# Shaping an antibody Fv against a YARHG domain protein

The target is a YARHG domain-containing protein from Methylobacterium, possibly a single domain of it: MAAAASIVLAGTLPALAQSCDELWYQRNLIYKEAGYCFKTANAIRSFGNAGCRFDNQADVPLSARDRAEVDSIRSMERSMRCAP

The starting antibody Fv: VH: QVQLTESGPGLVAPSQSLSITCTVSGFSLTIYSVHWVRQPPGKGLEWLVVITVLGITYYNSALKSRLSISKDNSKSQVFLKMNSLQTDDTAMYYCARDSAYAYWGQGTTLTVSS VL: DIELTQSPATLSVTPGDSVSLSCRASQSIVMVLHWYQQKSHESPRLLIKYATQLMSGIPSRFSGSGSGTDFTLSINSVETEDFGMYFCQQDYGSPVTFGGGTKLEIK

In silico complex, binder last:
Amino acid sequence: MAAAASIVLAGTLPALAQSCDELWYQRNLIYKEAGYCFKTANAIRSFGNAGCRFDNQADVPLSARDRAEVDSIRSMERSMRCAP
Amino acid sequence: QVQLTESGPGLVAPSQSLSITCTVSGFSLTIYSVHWVRQPPGKGLEWLVVITVLGITYYNSALKSRLSISKDNSKSQVFLKMNSLQTDDTAMYYCARDSAYAYWGQGTTLTVSS
Amino acid sequence: DIELTQSPATLSVTPGDSVSLSCRASQSIVMVLHWYQQKSHESPRLLIKYATQLMSGIPSRFSGSGSGTDFTLSINSVETEDFGMYFCQQDYGSPVTFGGGTKLEIK
Repeated sequence: MAAAASIVLAGTLPALAQSCDELWYQRNLIYKEAGYCFKTANAIRSFGNAGCRFDNQADVPLSARDRAEVDSIRSMERSMRCAP
Repeated sequence: QVQLTESGPGLVAPSQSLSITCTVSGFSLTIYSVHWVRQPPGKGLEWLVVITVLGITYYNSALKSRLSISKDNSKSQVFLKMNSLQTDDTAMYYCARDSAYAYWGQGTTLTVSS
Repeated sequence: DIELTQSPATLSVTPGDSVSLSCRASQSIVMVLHWYQQKSHESPRLLIKYATQLMSGIPSRFSGSGSGTDFTLSINSVETEDFGMYFCQQDYGSPVTFGGGTKLEIK
């Protein structure tokens, strides 16, 4: 029976187990922690703007890994057809 | 309550391998990255590696050939392996959350001695 | 690698003194600089993130300033619980690096 191959491949379940809501949250949490002032109602409700310092997303001082992670998350959101 | 806890072997002989586990609670590994940082006795802090929320890994280049990191999101565990241990790998090993480390584990001591 | 140079290596003070600890980066890290306190046999404690953002629960006598390459941690009126090691850390560039530390000790 070939059923053993499908169980062995269960450990390869895609990293895409994350939802669009989780990806959106992860990306914006990076910006929240770095002091971004959110503009959308959803982001303001989720993270708030208390103590924010940067009105333009391009001005936010992200770490090297945060910049790379934002790019990776955006790529994943695109491949999953998440709403903009 | 956010908590990170390291567990490891304590004492290891030179040339052998280290395996340490960071068990987390109060947050999800799908939302926050985890870093490993070590501190030799009486000395400063040295960053080792990060595993990101998407499972991407970045290593300290000086140690990259000897390090590997992985995680199990469902078990809330992060695993560090270091090969070819030498006596100067003796240190406290910490796991820490996120890029500005607001949360640290208590650390686990590794002693590398023959 | 981006080097962080902390000075002085040791700072001996009397409680009530105000002090400034320096961290200098070998290249611009914008504001991606964090400050930690570490007491004997304890894990580091994040005081300030992104050069100036005081963490919740940290006394207001701590403040951070600077951008680019020169950063300062200030402690107004040092308390006895403030003695210990202080480290700066950057993660603007890869790898993550820490300064060598400043020991704040009682005179």

Numbering runs sequentially along each chain, and binder residues are marked heavy-chain or light-chain. The site is mostly helical. The heavy chain meets target Y25, Q26, L29, R65, E69, S72 and I73, while the light chain reaches target E33, A34, R53 and the stretch around P61 and S63.

All structures and rankings here reflect a model's predictions, and none comes from an experiment. Each trial is compared with the parent, the best design so far.

## Trial 1

Q: Light-chain Q53 rests against target R53, and light-chain V96 has no steady contact. What happens with Q53Y and V96W?

A: The variant ranks lower, and the parent stays. No reliable pose emerges, so contacts cannot show which ring is responsible.

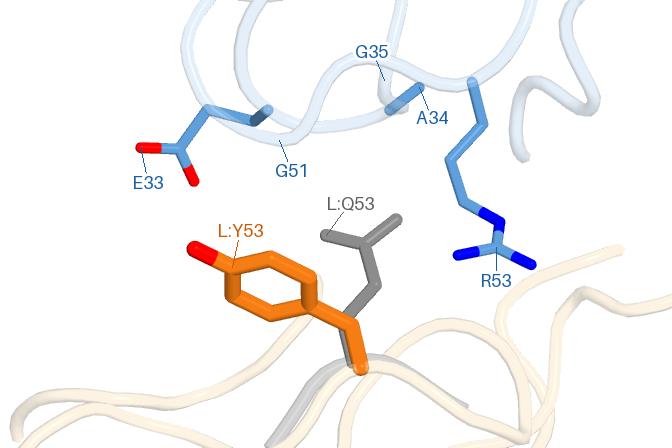
Light-chain Q53Y laid onto the parent's pose, with the old side chain gray, the new one orange, and target E33, A34 and R53 blue. In every panel, a dashed line is a polar contact in that particular model; some don't hold up in repeat predictions, and the text doesn't count them.

## Trial 2

Q: Heavy-chain T52 touches target E69, and heavy-chain V53 touches target Q26 and E69. How do T52K and V53K fare?

A: They underperform in silico and are dropped. The pose is uncertain, but two adjacent lysines may be too long here, even beside a glutamate.

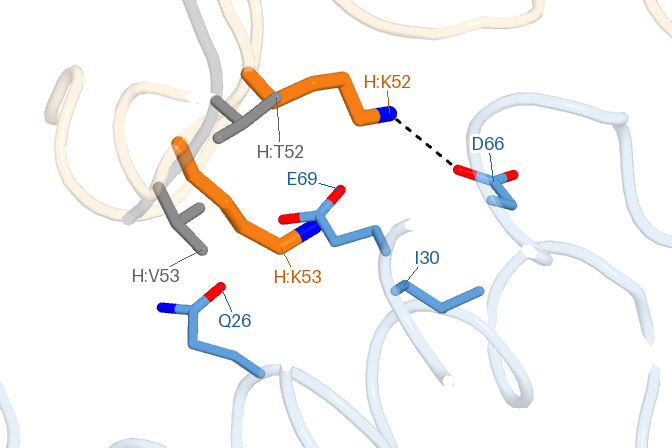
Heavy-chain T52K and V53K with target Q26, D66 and E69.

## Trial 3

Q: Light-chain S94, in CDR-L3, only grazes target A64. What does S94D do?

A: It ranks higher and joins the parent. The aspartate lies against target R65 and forms a salt bridge with it. That pairing apparently outweighs a lost bridge between light-chain K49 and target E33.

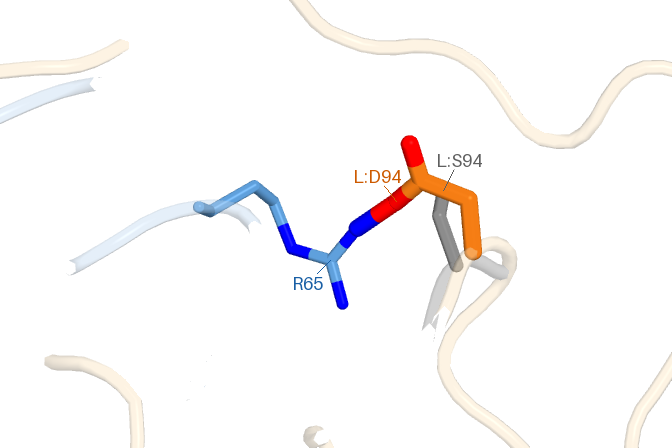
Light-chain S94D with target R65.

## Trial 4

Q: Heavy-chain I31 sits against target Y25, and heavy-chain V53 against target Q26. What follows from I31D and V53Y?

A: The pair ranks far worse and is discarded, with no dependable pose. Putting a charge at a hydrophobic contact could be costly, as could crowding by the tyrosine.

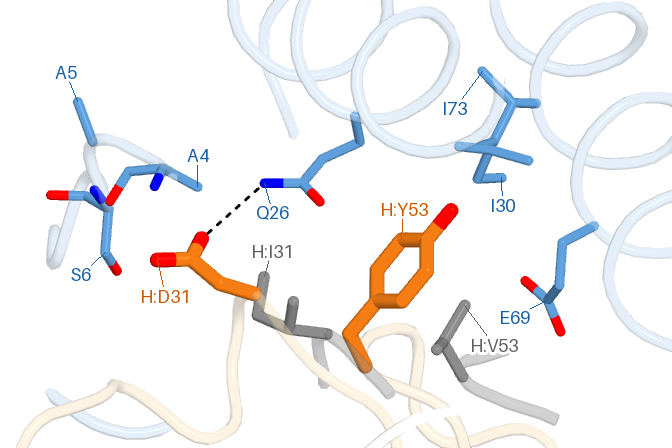
Heavy-chain I31D and V53Y with target Q26, I30, E69 and I73.

## Trial 5

Q: Heavy-chain I31 still touches target Y25, while heavy-chain A102 has no stable partner. How about I31L with A102D?

A: This design ranks far higher, and both changes carry forward. The leucine spans target Y25 and L29. Heavy-chain Y32 gains packing and a hydrogen bond with target E33, and the heavy-chain L54 backbone bonds to target E69. Leucine's shape may suit this patch better, whereas the new aspartate sits near the like-charged target E33. Neither change is tested alone, so the credit stays unassigned.

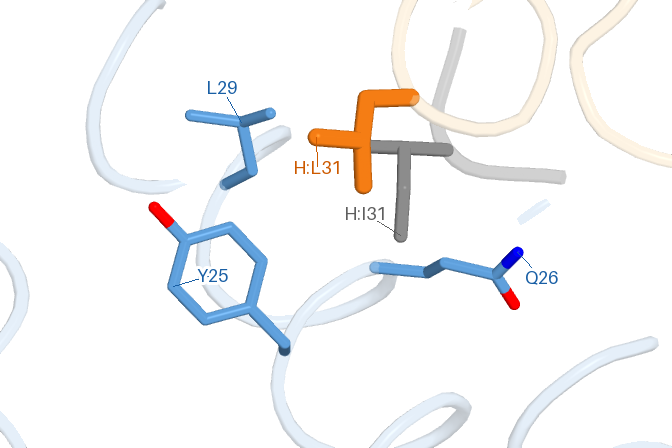
Heavy-chain I31L with target Y25, Q26 and L29.

## Trial 6

Q: Light-chain V32, in CDR-L1, lies against target loop residues P61 and S63. What is the effect of V32N?

A: It ranks far lower, so the parent stands. The asparagine touches target P61 and hydrogen-bonds to the backbone of P61 and L62, but the S63 contact goes, as does a salt bridge from light-chain D91 to target R65. The new bonds probably fail to repay those losses.

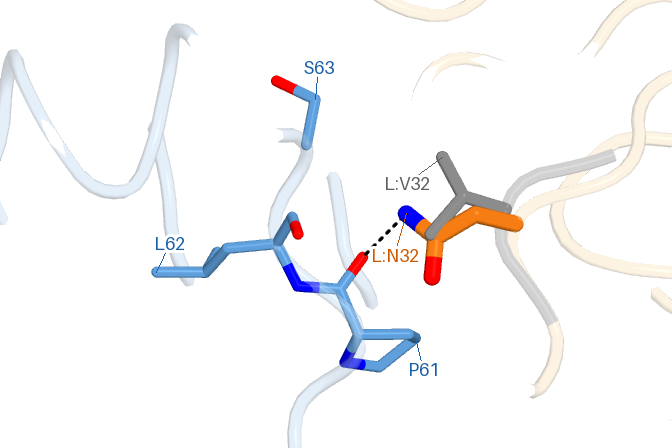
Light-chain V32N with target P61, L62 and S63.

## Trial 7

Q: Light-chain V32 touches target P61 and S63, light-chain Y92 shares a backbone hydrogen bond with target A64, and light-chain V96 brushes target R65. What if V32N comes with Y92H and V96D?

A: The trio outperforms the parent in silico and replaces it. Light-chain D96 forms a salt bridge with target R65, the asparagine bonds to the target P61 backbone, and the histidine only skims target S63 and A64. Light-chain D91 again loses target R65, also leaves S63, and now sits near the like-charged target D66.

Since V32N alone does poorly, its companions appear to compensate, plausibly because the new aspartate takes over the arginine.

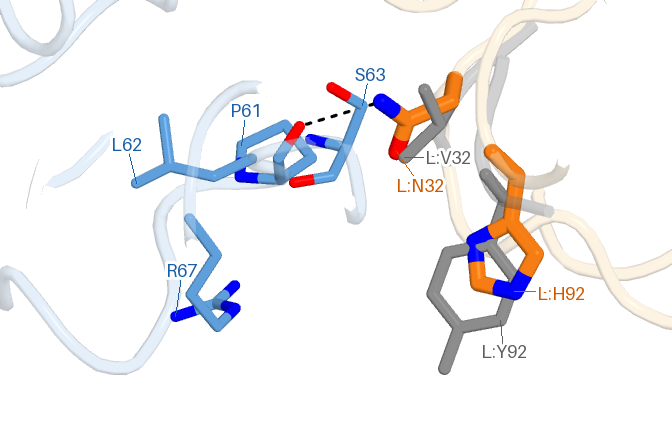
Light-chain V32N and Y92H with target P61, L62, S63 and R67.

## Trial 8

Q: Heavy-chain L31 covers target Y25 and L29, light-chain T52 hydrogen-bonds to target R53, and light-chain D94 pairs with target R65. Where do heavy-chain L31Y and light-chain T52R and D94G lead?

A: The ranking is about level, and the parent is kept. The tyrosine touches target E22, Y25 and Q26, the arginine retains a backbone hydrogen bond to target R53, and glycine gives up the salt bridge. Heavy-chain T30 reaches target E22, and light-chain H92 gains a backbone bond with target A64. Gains may balance losses, especially with light-chain D96 still serving target R65.

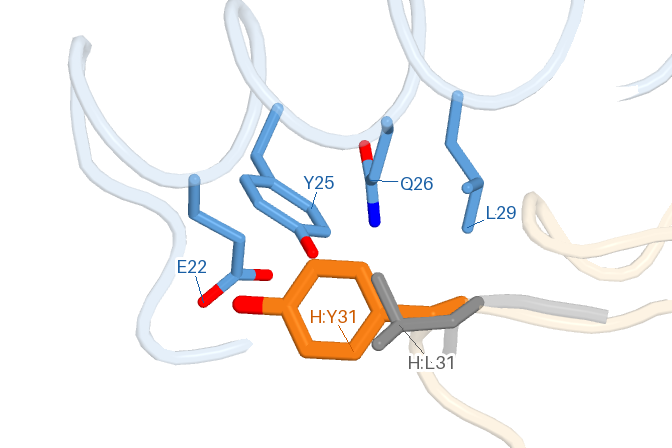
Heavy-chain L31Y with target E22, Y25, Q26 and L29.

## Trial 9

Q: Heavy-chain D98 lies near the like-charged target E33. Light-chain Q53 bonds to the target A34 backbone and touches target R53, and light-chain D94 bridges to target R65. What comes of heavy-chain D98W with light-chain Q53Y and D94S?

A: The combination ranks worse and is set aside. The tryptophan hardly reaches target D66, the tyrosine lies on target G51 and R53, and the serine finds no steady partner. The pose shifts, breaking hydrogen bonds from heavy-chain Y32 to target E33 and heavy-chain S99 to target D66. Lost polar contacts likely outweigh any relief from repulsion.

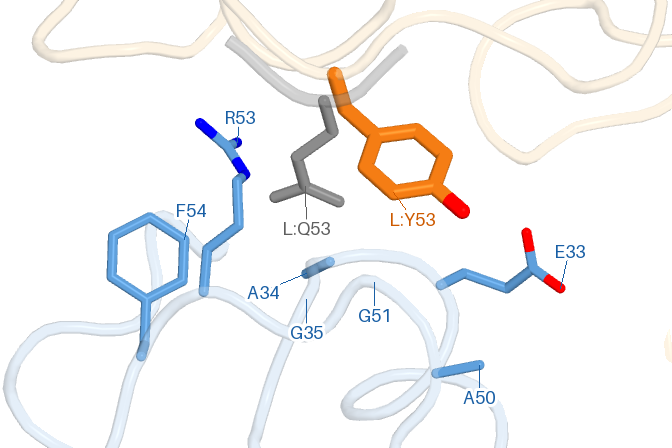
Light-chain Q53Y with target A34, G51 and R53.

## Trial 10

Q: In CDR-L2, light-chain Y50 rests on target A34 and P61, and light-chain Q53 engages target A34 and R53. How do Y50W and Q53R compare?

A: They rank far lower and are not kept. The tryptophan keeps the tyrosine's contacts and adds target E33, but the arginine loses the bond to target A34 and only grazes target G51 and R53. Heavy-chain Y32 lets go of target E33, and light-chain M31 of target P61. The larger ring may displace its neighbors, and the two arginines may repel.

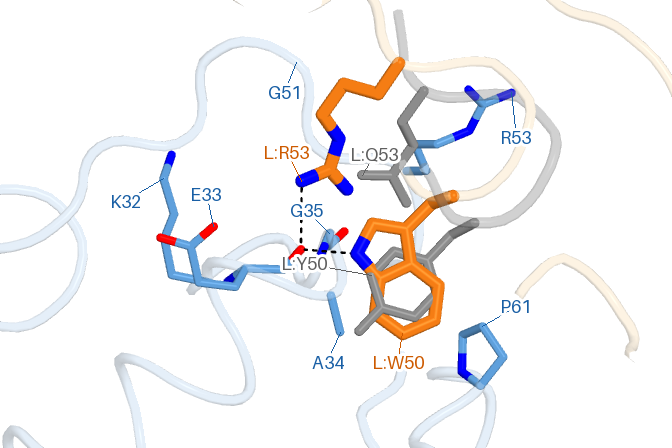
Light-chain Y50W and Q53R with target E33, A34, R53 and P61.

## Trial 11

Q: Light-chain D96 forms a salt bridge with target R65. What does D96K bring?

A: It underperforms by a wide margin in silico, and the aspartate stays. No trustworthy pose is found. The likely cause is that lysine turns attraction to the arginine into repulsion.

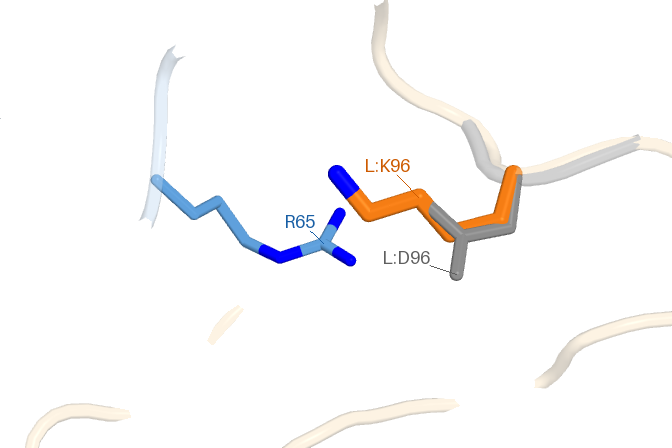
Light-chain D96K laid onto the parent's pose, with target R65.

## Trial 12

Q: Heavy-chain T52 touches and hydrogen-bonds to target E69, while light-chain D91 sits near target D66. What about heavy-chain T52V with light-chain D91E?

A: The result is roughly a tie, leaving the parent in place. Valine loses the hydrogen bond but still touches target E69, now joined by heavy-chain V53. Glutamate stays near target D66 and adds a hydrogen bond to target S63. Both changes may be mild, or their effects may cancel.

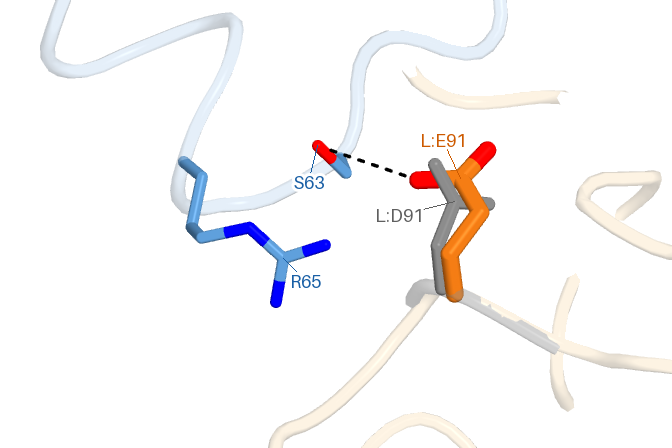
Light-chain D91E with target S63 and R65.

## Trial 13

Q: Light-chain D91 lies close to another acid, target D66. How does D91L fare?

A: It ranks far worse and is rejected. Leucine removes the like-charge pairing and touches target S63, so the contacts do not explain the drop. Perhaps this position needs a polar or acidic group, given the nearby target R65.

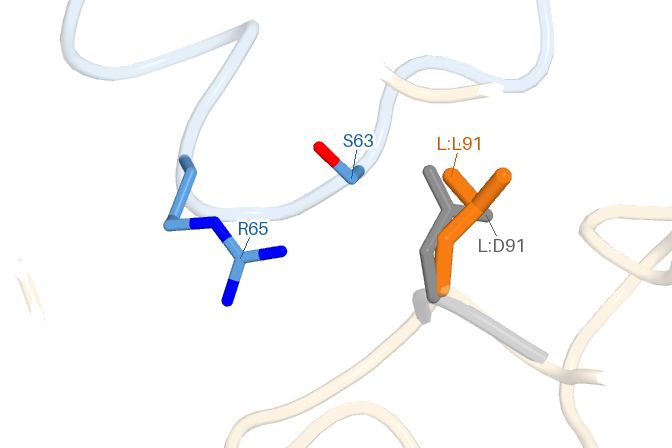
Light-chain D91L with target S63 and R65.

## Trial 14

Q: Heavy-chain T52 bonds to target E69, heavy-chain D98 neighbors target E33, and light-chain N32 bonds to the target P61 backbone. What happens with heavy-chain T52L and D98I plus light-chain N32S?

A: The variant ranks far below the parent, which stays. Leucine touches target E69 without a hydrogen bond, isoleucine has no steady contact, and serine just brushes target P61 and S63. The pose moves: despite some new contacts, heavy-chain L31 leaves target Y25 and L29, and heavy-chain T30 loses target Q26. That slippage may explain the fall, though no single change can be blamed.

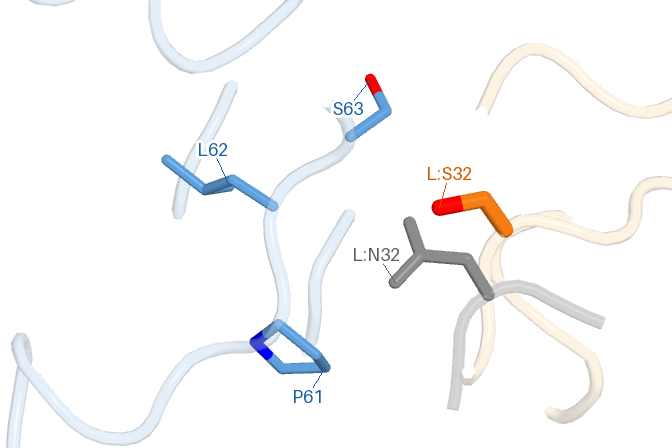
Light-chain N32S with target P61, L62 and S63.

## Trial 15

Q: Light-chain Y50 touches target A34 and P61, light-chain D91 neighbors target D66, and light-chain D96 pairs with target R65. What do Y50R, D91N and D96E produce?

A: They rank far lower, and the parent holds. The arginine bridges to target D66 and bonds to the target E33 backbone, but leaves P61. The asparagine makes a backbone hydrogen bond to target S63, and the glutamate keeps the bridge to target R65. However, heavy-chain L31 loses target L29 and heavy-chain Y32 loses target E33, which may matter more than the added bonds.

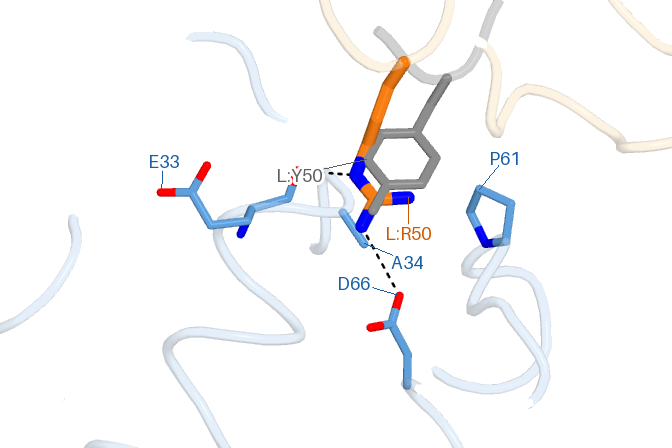
Light-chain Y50R with target E33, A34, P61 and D66.

## The final design and what the target favors

The best design comes from trial 7. It carries heavy-chain I31L and A102D with light-chain V32N, Y92H, S94D and V96D, ranks far higher than the start, and has a confidently predicted interface.

Its sequence: VH: QVQLTESGPGLVAPSQSLSITCTVSGFSLTLYSVHWVRQPPGKGLEWLVVITVLGITYYNSALKSRLSISKDNSKSQVFLKMNSLQTDDTAMYYCARDSAYDYWGQGTTLTVSS VL: DIELTQSPATLSVTPGDSVSLSCRASQSIVMNLHWYQQKSHESPRLLIKYATQLMSGIPSRFSGSGSGTDFTLSINSVETEDFGMYFCQQDHGDPDTFGGGTKLEIK

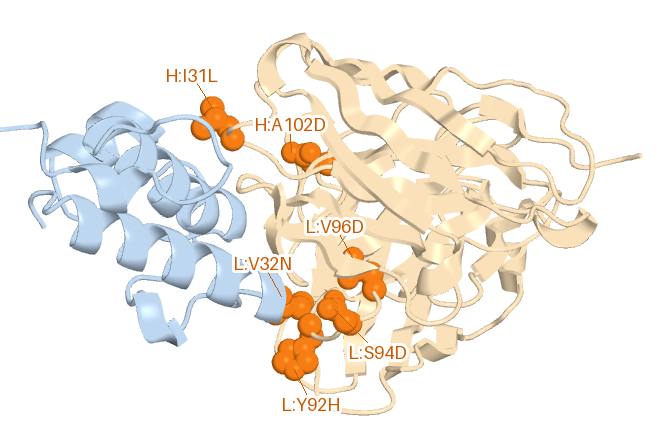
The final complex, with the target pale blue, the binder pale orange, and side chains that differ from the start as orange spheres.

The predictions favor acidic side chains around target R65, at light-chain 94 and 96. Position 94 seems the more negotiable, since one variant loses that acid and stays level. Light-chain 91 does best as aspartate or glutamate, despite nearby target D66.

On the helices, they favor a hydrophobic heavy-chain 31 over target Y25 and L29, and heavy-chain Y32 bonded to target E33. Compact residues at heavy-chain 52 and 53 suit target E69, with heavy-chain L54 covering target I73 and M76. Light-chain Y50 and Q53 supply packing and hydrogen bonding around target A34, R53 and P61, while light-chain N32 is favored only alongside its companion changes.

The predictions argue against lysine at light-chain 96 and leucine at light-chain 91. Less firmly, because those changes come in groups, they disfavor larger residues at heavy-chain 52 and 53 or light-chain 53, and new contacts gained at the cost of the heavy chain's hold on target Y25, L29 and E33.